The target was a GIY-YIG nuclease family protein from Rhodobacterales, possibly a single domain of it. Its binding site combined helical surfaces bearing charged and hydrophobic side chains, an exposed strand, and loops including the C-terminal tail. The binder was a nanobody, numbered here sequentially along the chain rather than by an antibody convention. All structures and changes in binding were computed, and none was checked by experiment.

Target sequence: MAFYTYILTCHSNTATFIGVTGDLSKRVGRHKSGCGSEYTAKHNINKLVYFEAHDTLSQAFARERKLRRWRHALKDVLINDTNPSWSDLNPEASYA

Starting nanobody: EVQLVESGGGVVQPGGSLRLSCAASGFTSSNYAMYWYRQAAGIERELIAYIDPRGKTLYVDSVKGRFTISRDNSENTMYLQMNSLRAEDTGLYYCAKLSPLRRSRGYQTIWGQGTLVTVSS

A model of the two together, with the target as the first chain:
Amino acid sequence: MAFYTYILTCHSNTATFIGVTGDLSKRVGRHKSGCGSEYTAKHNINKLVYFEAHDTLSQAFARERKLRRWRHALKDVLINDTNPSWSDLNPEASYA
Amino acid sequence: EVQLVESGGGVVQPGGSLRLSCAASGFTSSNYAMYWYRQAAGIERELIAYIDPRGKTLYVDSVKGRFTISRDNSENTMYLQMNSLRAEDTGLYYCAKLSPLRRSRGYQTIWGQGTLVTVSS
């Protein structure tokens, strides 16, 4: 069972949210429907731009704490490294 | 097999310099973003520096102006030049890359074994 640390943005890529979940598809779906958090609903932060897997919940939360301390420019380097088009990722992406 | 091997750690006096190496194998490191982290005793690993495939670098404030990342693509090796070392720079230094998960747009971090830097005094 994997645990995920993930980054959402708004459509302009200027505001970010960092979260942890054991079920990425369900959690991202809640954010997209406006039921994820007050902050993400208020600021329309629901585009999944990055996620990473961890073996334990503790590791996922430790990563979340580190990313929250990063300036926006440092979070941008993770996204530019892995998702340079800043496209909205499908957490259930597989071969079609 | 993807591997990262750090070297160049040692004991230095405050104000001194060291150059760390991160030798990569199993992939072409110049095609990937590469990261330097450090871990002081009793705390989690923390990012200190980053270089992208185009050579763009970013540094955390605590090392900015003192540390410099570079690459030697012919040796598939990344370096960290550390100048003006301080006691708080003591720790294990790791290089890392993000590696894609199988059949996923998600990632995981691949680490080296670390190299120890001790700034004495």

In round 1, Y to N at position 50 of the binder produced much weaker predicted binding than the starting design. This CDR2 tyrosine had rested against target V77, and the variant could not be placed reliably on the target. Asparagine is smaller and more polar, so it probably could not cover that hydrophobic spot.

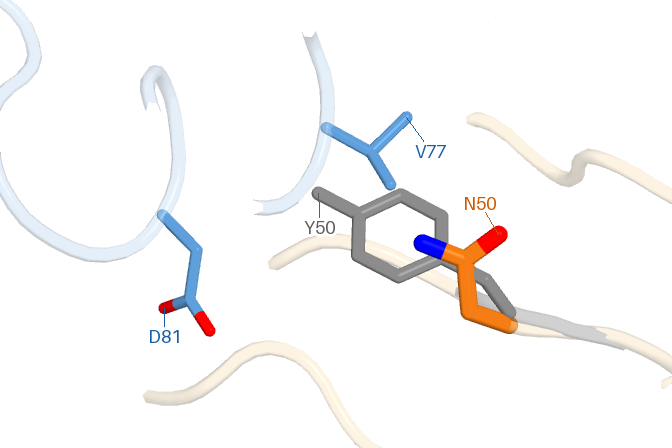
Y to N at position 50, overlaid on the earlier pose, with the old side chain gray, the new one orange and target V77 and D81 blue. These views use one predicted model apiece and draw its polar contacts as dashes; the description keeps to bonds found in a majority of the models.

In round 2, G to N at position 106 was predicted to be far worse than the best design so far, still the starting sequence. The CDR3 glycine had only grazed target F51, yet its replacement left no dependable binding mode. The loop may have needed glycine's small size or unusual backbone freedom beside the target strand.

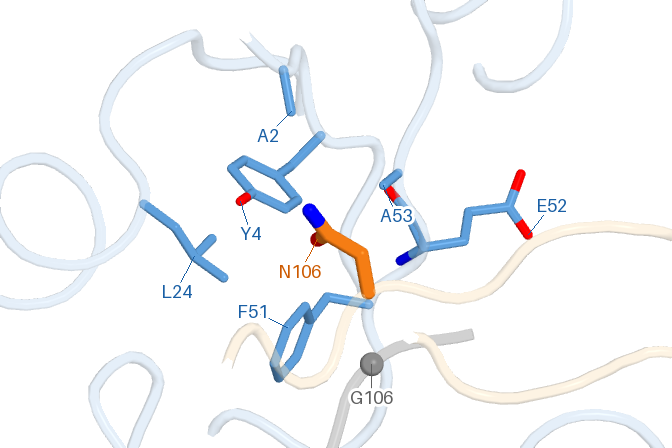
G to N at position 106, overlaid on the earlier pose near target F51, E52 and A53.

Round 3 introduced Y to N at position 50 with R to G at position 105, and the result was a steep decline in predicted binding. Binder R105, in CDR3, had lain against target F51 and L89. The variant's placement was uncertain, and because the first swap had been so damaging alone, the cost of the second could not be judged.

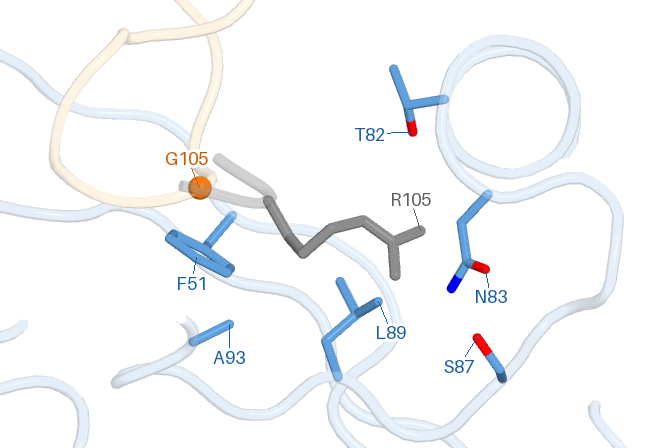
R to G at position 105, overlaid on the earlier pose near target F51 and L89.

The round 4 variant, T to I at position 109, was predicted to bind more strongly than the best design so far. The CDR3 threonine had made no consistent contact, whereas isoleucine settled against target R63, and framework L47 of the binder gained contact with target L74. A nonpolar side chain plausibly suited the hydrocarbon stretch of the arginine. This swap was carried forward.

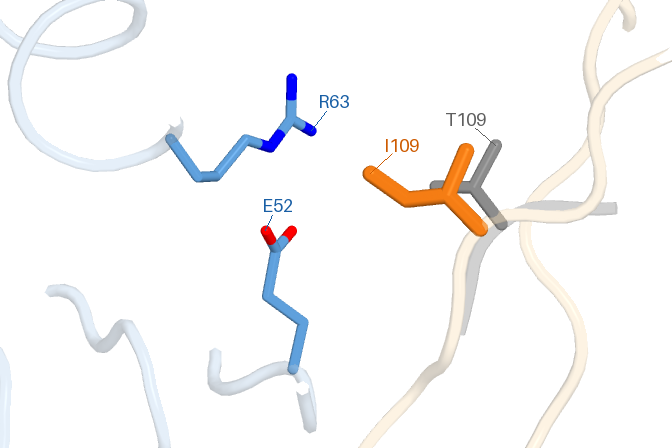
T to I at position 109, with target E52 and R63.

With D to S at position 52 in round 5, the modelled association seemed to hold. Neither residue at this CDR2 position engaged the target steadily, consistent with the lack of a clear effect. The swap was set aside.

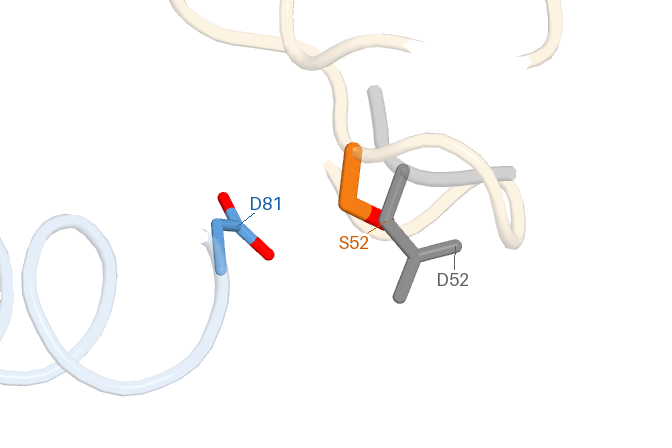
D to S at position 52, with target D81.

With Y to K at position 35 and R to Y at position 105 in round 6, the nanobody was expected to bind far less avidly. In the starting complex, Y35 of CDR1 had hydrogen-bonded to target D81. Lysine might in principle pair with that aspartate, but no reliable complex emerged. Losing the ring at position 35, disturbing the contacts of binder R105 with target F51 and L89, or both could have been responsible.

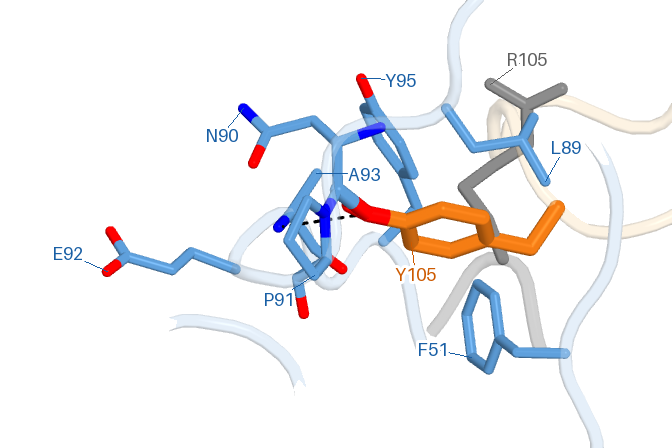
R to Y at position 105, with target F51, L89 and Y95.

In round 7, R to S at both positions 103 and 105 produced weaker predicted binding. Binder position 103 only skimmed the target's tail before and after. Serine at position 105 kept the contact with target F51 but no longer reached L89. This suggested that arginine's length was useful there, although the swaps were not tested separately.

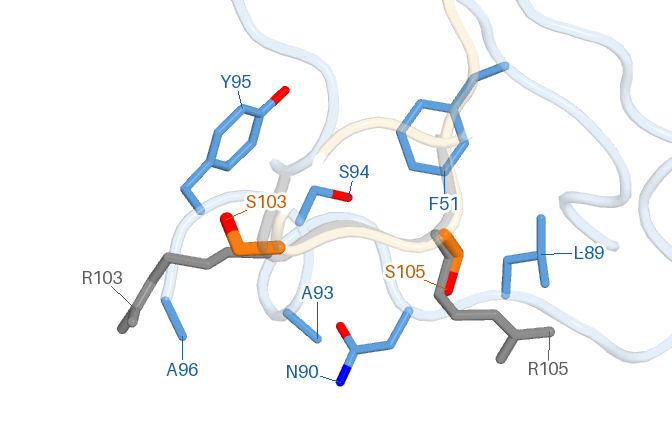
R to S at positions 103 and 105, with target F51, L89, S94 and Y95.

Against the best design so far, round 8's Y to K at position 35 and Y to D at position 107 gave a far worse prediction. Binder Y107, in CDR3, had nestled against target Y50 and T82, hydrogen-bonded to the T82 backbone, and paired its own backbone with target F51 and A53. Aspartate could plausibly unsettle this arrangement by putting a charge in place of the ring. However, the variant had no trustworthy pose and also lacked the tyrosine that had bonded to target D81, so the cause remained open.

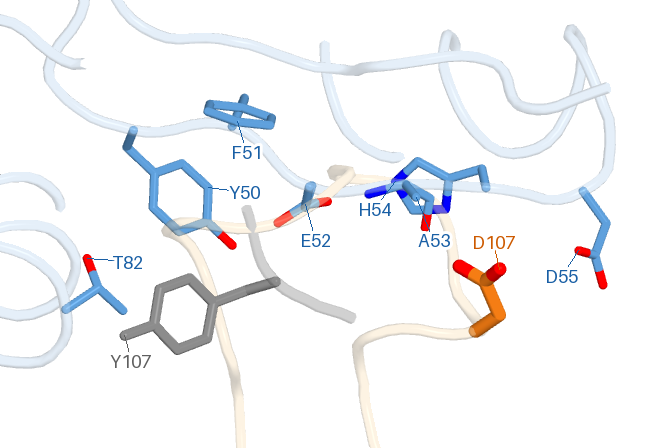
Y to D at position 107, overlaid on the earlier pose near target Y50, F51, A53 and T82.

Introducing G to V at position 106 and I to V at position 109 in round 9 brought a large decline in predicted binding. One swap added a branched side chain near target F51, and the other shortened the side chain that met target R63. The resulting geometry was uncertain. Together with round 2, this fitted a need for glycine at position 106 without isolating it.

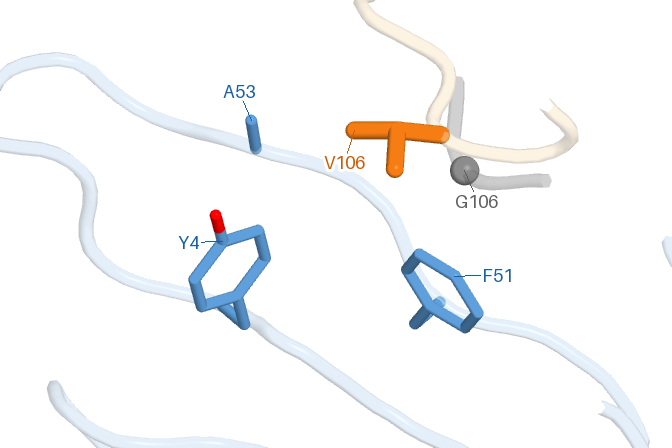
G to V at position 106, with target Y4, F51 and A53.

The round 10 variant, S to Y at position 104, appeared in the predictions to bind much less strongly than the best design so far. The CDR3 serine had merely brushed target F51 and A93, and with tyrosine no convincing complex formed. A bulky ring may have crowded the site or changed the loop's shape.

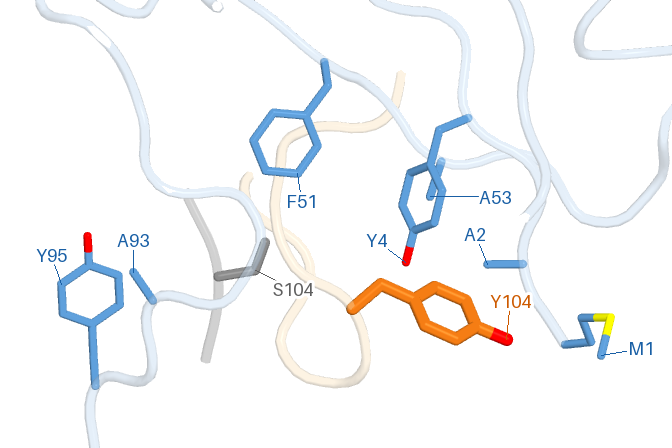
S to Y at position 104, overlaid on the earlier pose near target F51, A93 and Y95.

With L to Y at position 101 in round 11, the modelled association seemed to deteriorate. The new CDR3 tyrosine kept leucine's contact with target A53 and added A2, while binder Y35 gained target V77 and L78, and binder L98 gained D81. However, binder L47, L98 and R105 parted from target L74, L78 and L89, respectively. The larger ring seemed to shift the interface, with the new contacts failing to compensate for those lost at the target leucines.

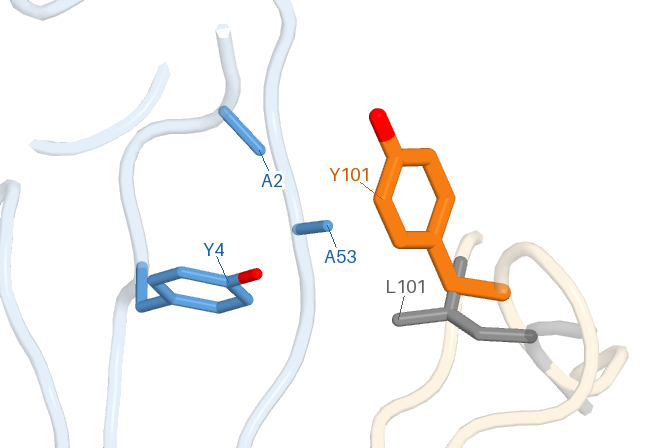
L to Y at position 101, with target A2, Y4 and A53.

With L to Y at position 58 in round 12, the nanobody was expected to bind less avidly. Both residues at this CDR2 position leaned on target L74, but binder A33 lost contact with target D81, and binder L98 with target L78. Accommodating the ring may have loosened packing elsewhere along that helix.

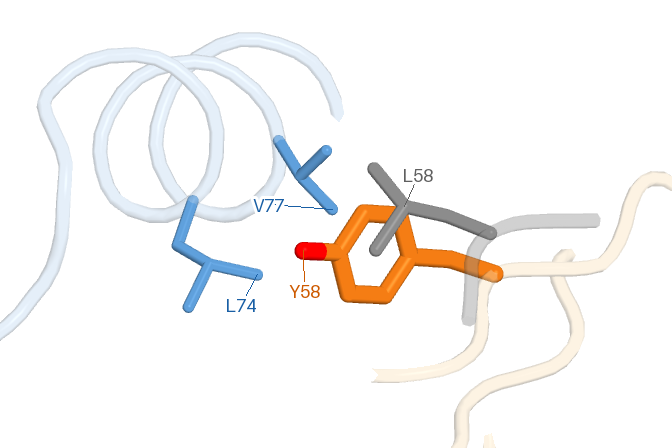
L to Y at position 58, with target L74 and V77.

In round 13, Y to Q at position 107 with I to E at position 109 produced much weaker predicted binding. Polar side chains replaced both the ring that met target Y50 and T82 and the isoleucine beside target R63. Although glutamate could in principle attract that arginine, the variant found no well-defined position. Lost hydrophobic packing was a likely cause, but neither swap could be singled out.

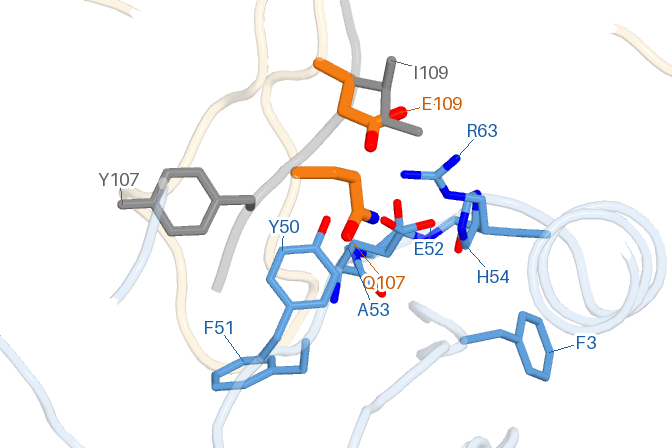
Y to Q at position 107 and I to E at position 109, overlaid on the earlier pose near target Y50, E52 and R63.

In round 14, S to F at position 29 with R to Y at position 102 was predicted to be better than the best design so far. Neither position, in CDR1 and CDR3 respectively, had a lasting target contact before or after, and binder A33 lost its contact with target D81. The contacts therefore did not explain the gain, nor could it be assigned to one swap. Both were carried forward.

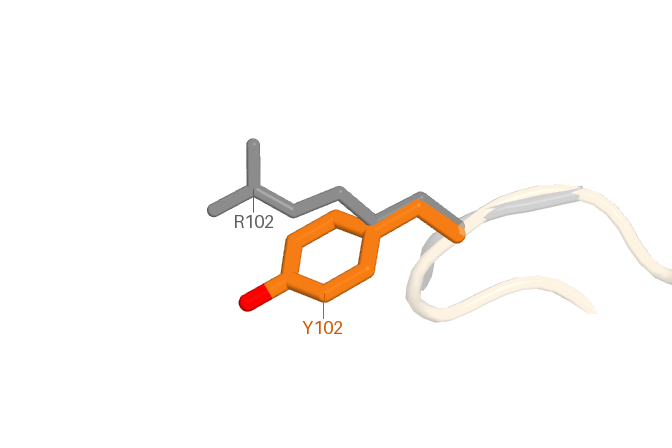
R to Y at position 102, with no target residue near enough to be drawn.

Round 15 introduced I to T at position 109, and predicted binding fell sharply. Restoring the starting threonine removed the contact with target R63. This mirrored round 4, with a larger effect in the newer background, and supported the inference that nonpolar packing mattered here. Isoleucine was retained.

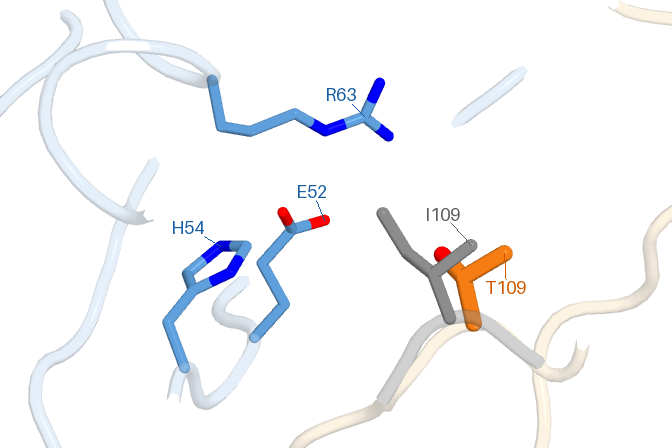
I to T at position 109, with target E52, H54 and R63.

The round 16 variant, D to S at position 52, was predicted to bind more strongly than the best design so far. The position still had no steady partner on the target, but binder Y50 gained a hydrogen bond to target D81, and binder L58 gained contacts with target A73 and V77. Removing a negative charge may have let CDR2 settle against the helix carrying D81. Since the same swap had been neutral in round 5, its benefit apparently depended on one or both of the round 14 swaps. It was carried forward.

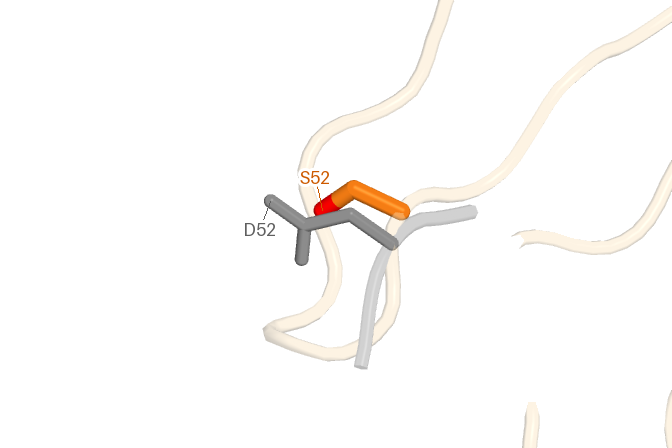
D to S at position 52, with no target residue near enough to be drawn.

With R to Y at position 103 and I to Y at position 109 in round 17, the modelled association seemed to deteriorate severely. By then, binder R103 lay along target S94 and Y95, and binder I109 against target E52 and R63. The variant could not be positioned with confidence. Either ring might have fitted poorly where a nonaromatic side chain had sat.

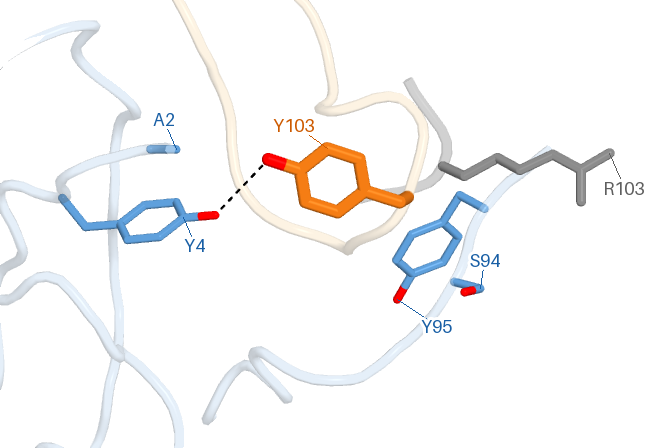
R to Y at position 103, with target S94 and Y95.

The best design overall came from round 16 and was predicted to bind far better than the start, with a confidently modelled interface. It carried S to F at position 29, D to S at position 52, R to Y at position 102 and T to I at position 109.

Final nanobody: EVQLVESGGGVVQPGGSLRLSCAASGFTFSNYAMYWYRQAAGIERELIAYISPRGKTLYVDSVKGRFTISRDNSENTMYLQMNSLRAEDTGLYYCAKLSPLYRSRGYQIIWGQGTLVTVSS

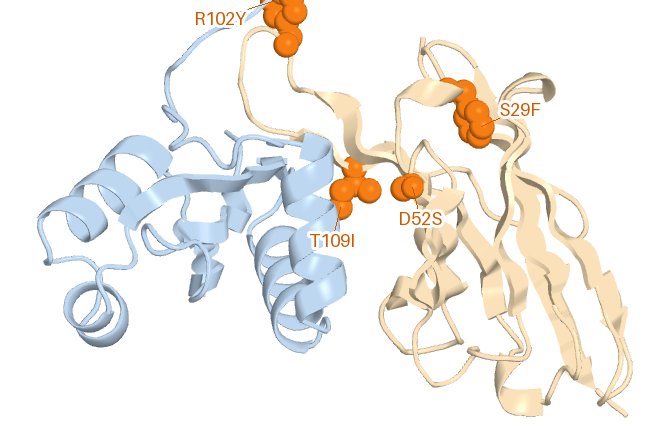
The final complex, with the target pale blue, the binder pale orange and the side chains that differ from the start shown as orange spheres.

Overall, the predictions favored a binder whose CDR3 paired with the target strand through the backbone of Y107 and laid that ring against target Y50 and T82. Around it, they favored small residues at positions 104 and 106, leucine at 101 against target A53, a long arginine at 105 reaching target F51 and L89, and isoleucine at 109 against target R63. Binder L98 and R103 extended the interface to target L78 and the tail, respectively. In CDR2, the preferred residues were tyrosine at 50 against target V77 and D81, and leucine at 58 against target L74. Serine at 52 was favored once binder F29 and Y102 were present, although none of these held a steady target contact.

The framework supplied complementary charges in the final model, with binder E44, E46 and D61 forming salt bridges to target R65, R69 and R71, respectively. Binder Y37 hydrogen-bonded to target R63, binder R45 made a backbone hydrogen bond with target K66, and binder L47 covered target W70 and L74, but none of these positions was varied. The predictions disfavored added bulk at positions 58, 101, 104 and 106, and smaller polar residues at 50 and 109. They also argued against replacing binder Y35, R103, R105 or Y107, though that evidence came only from combined swaps.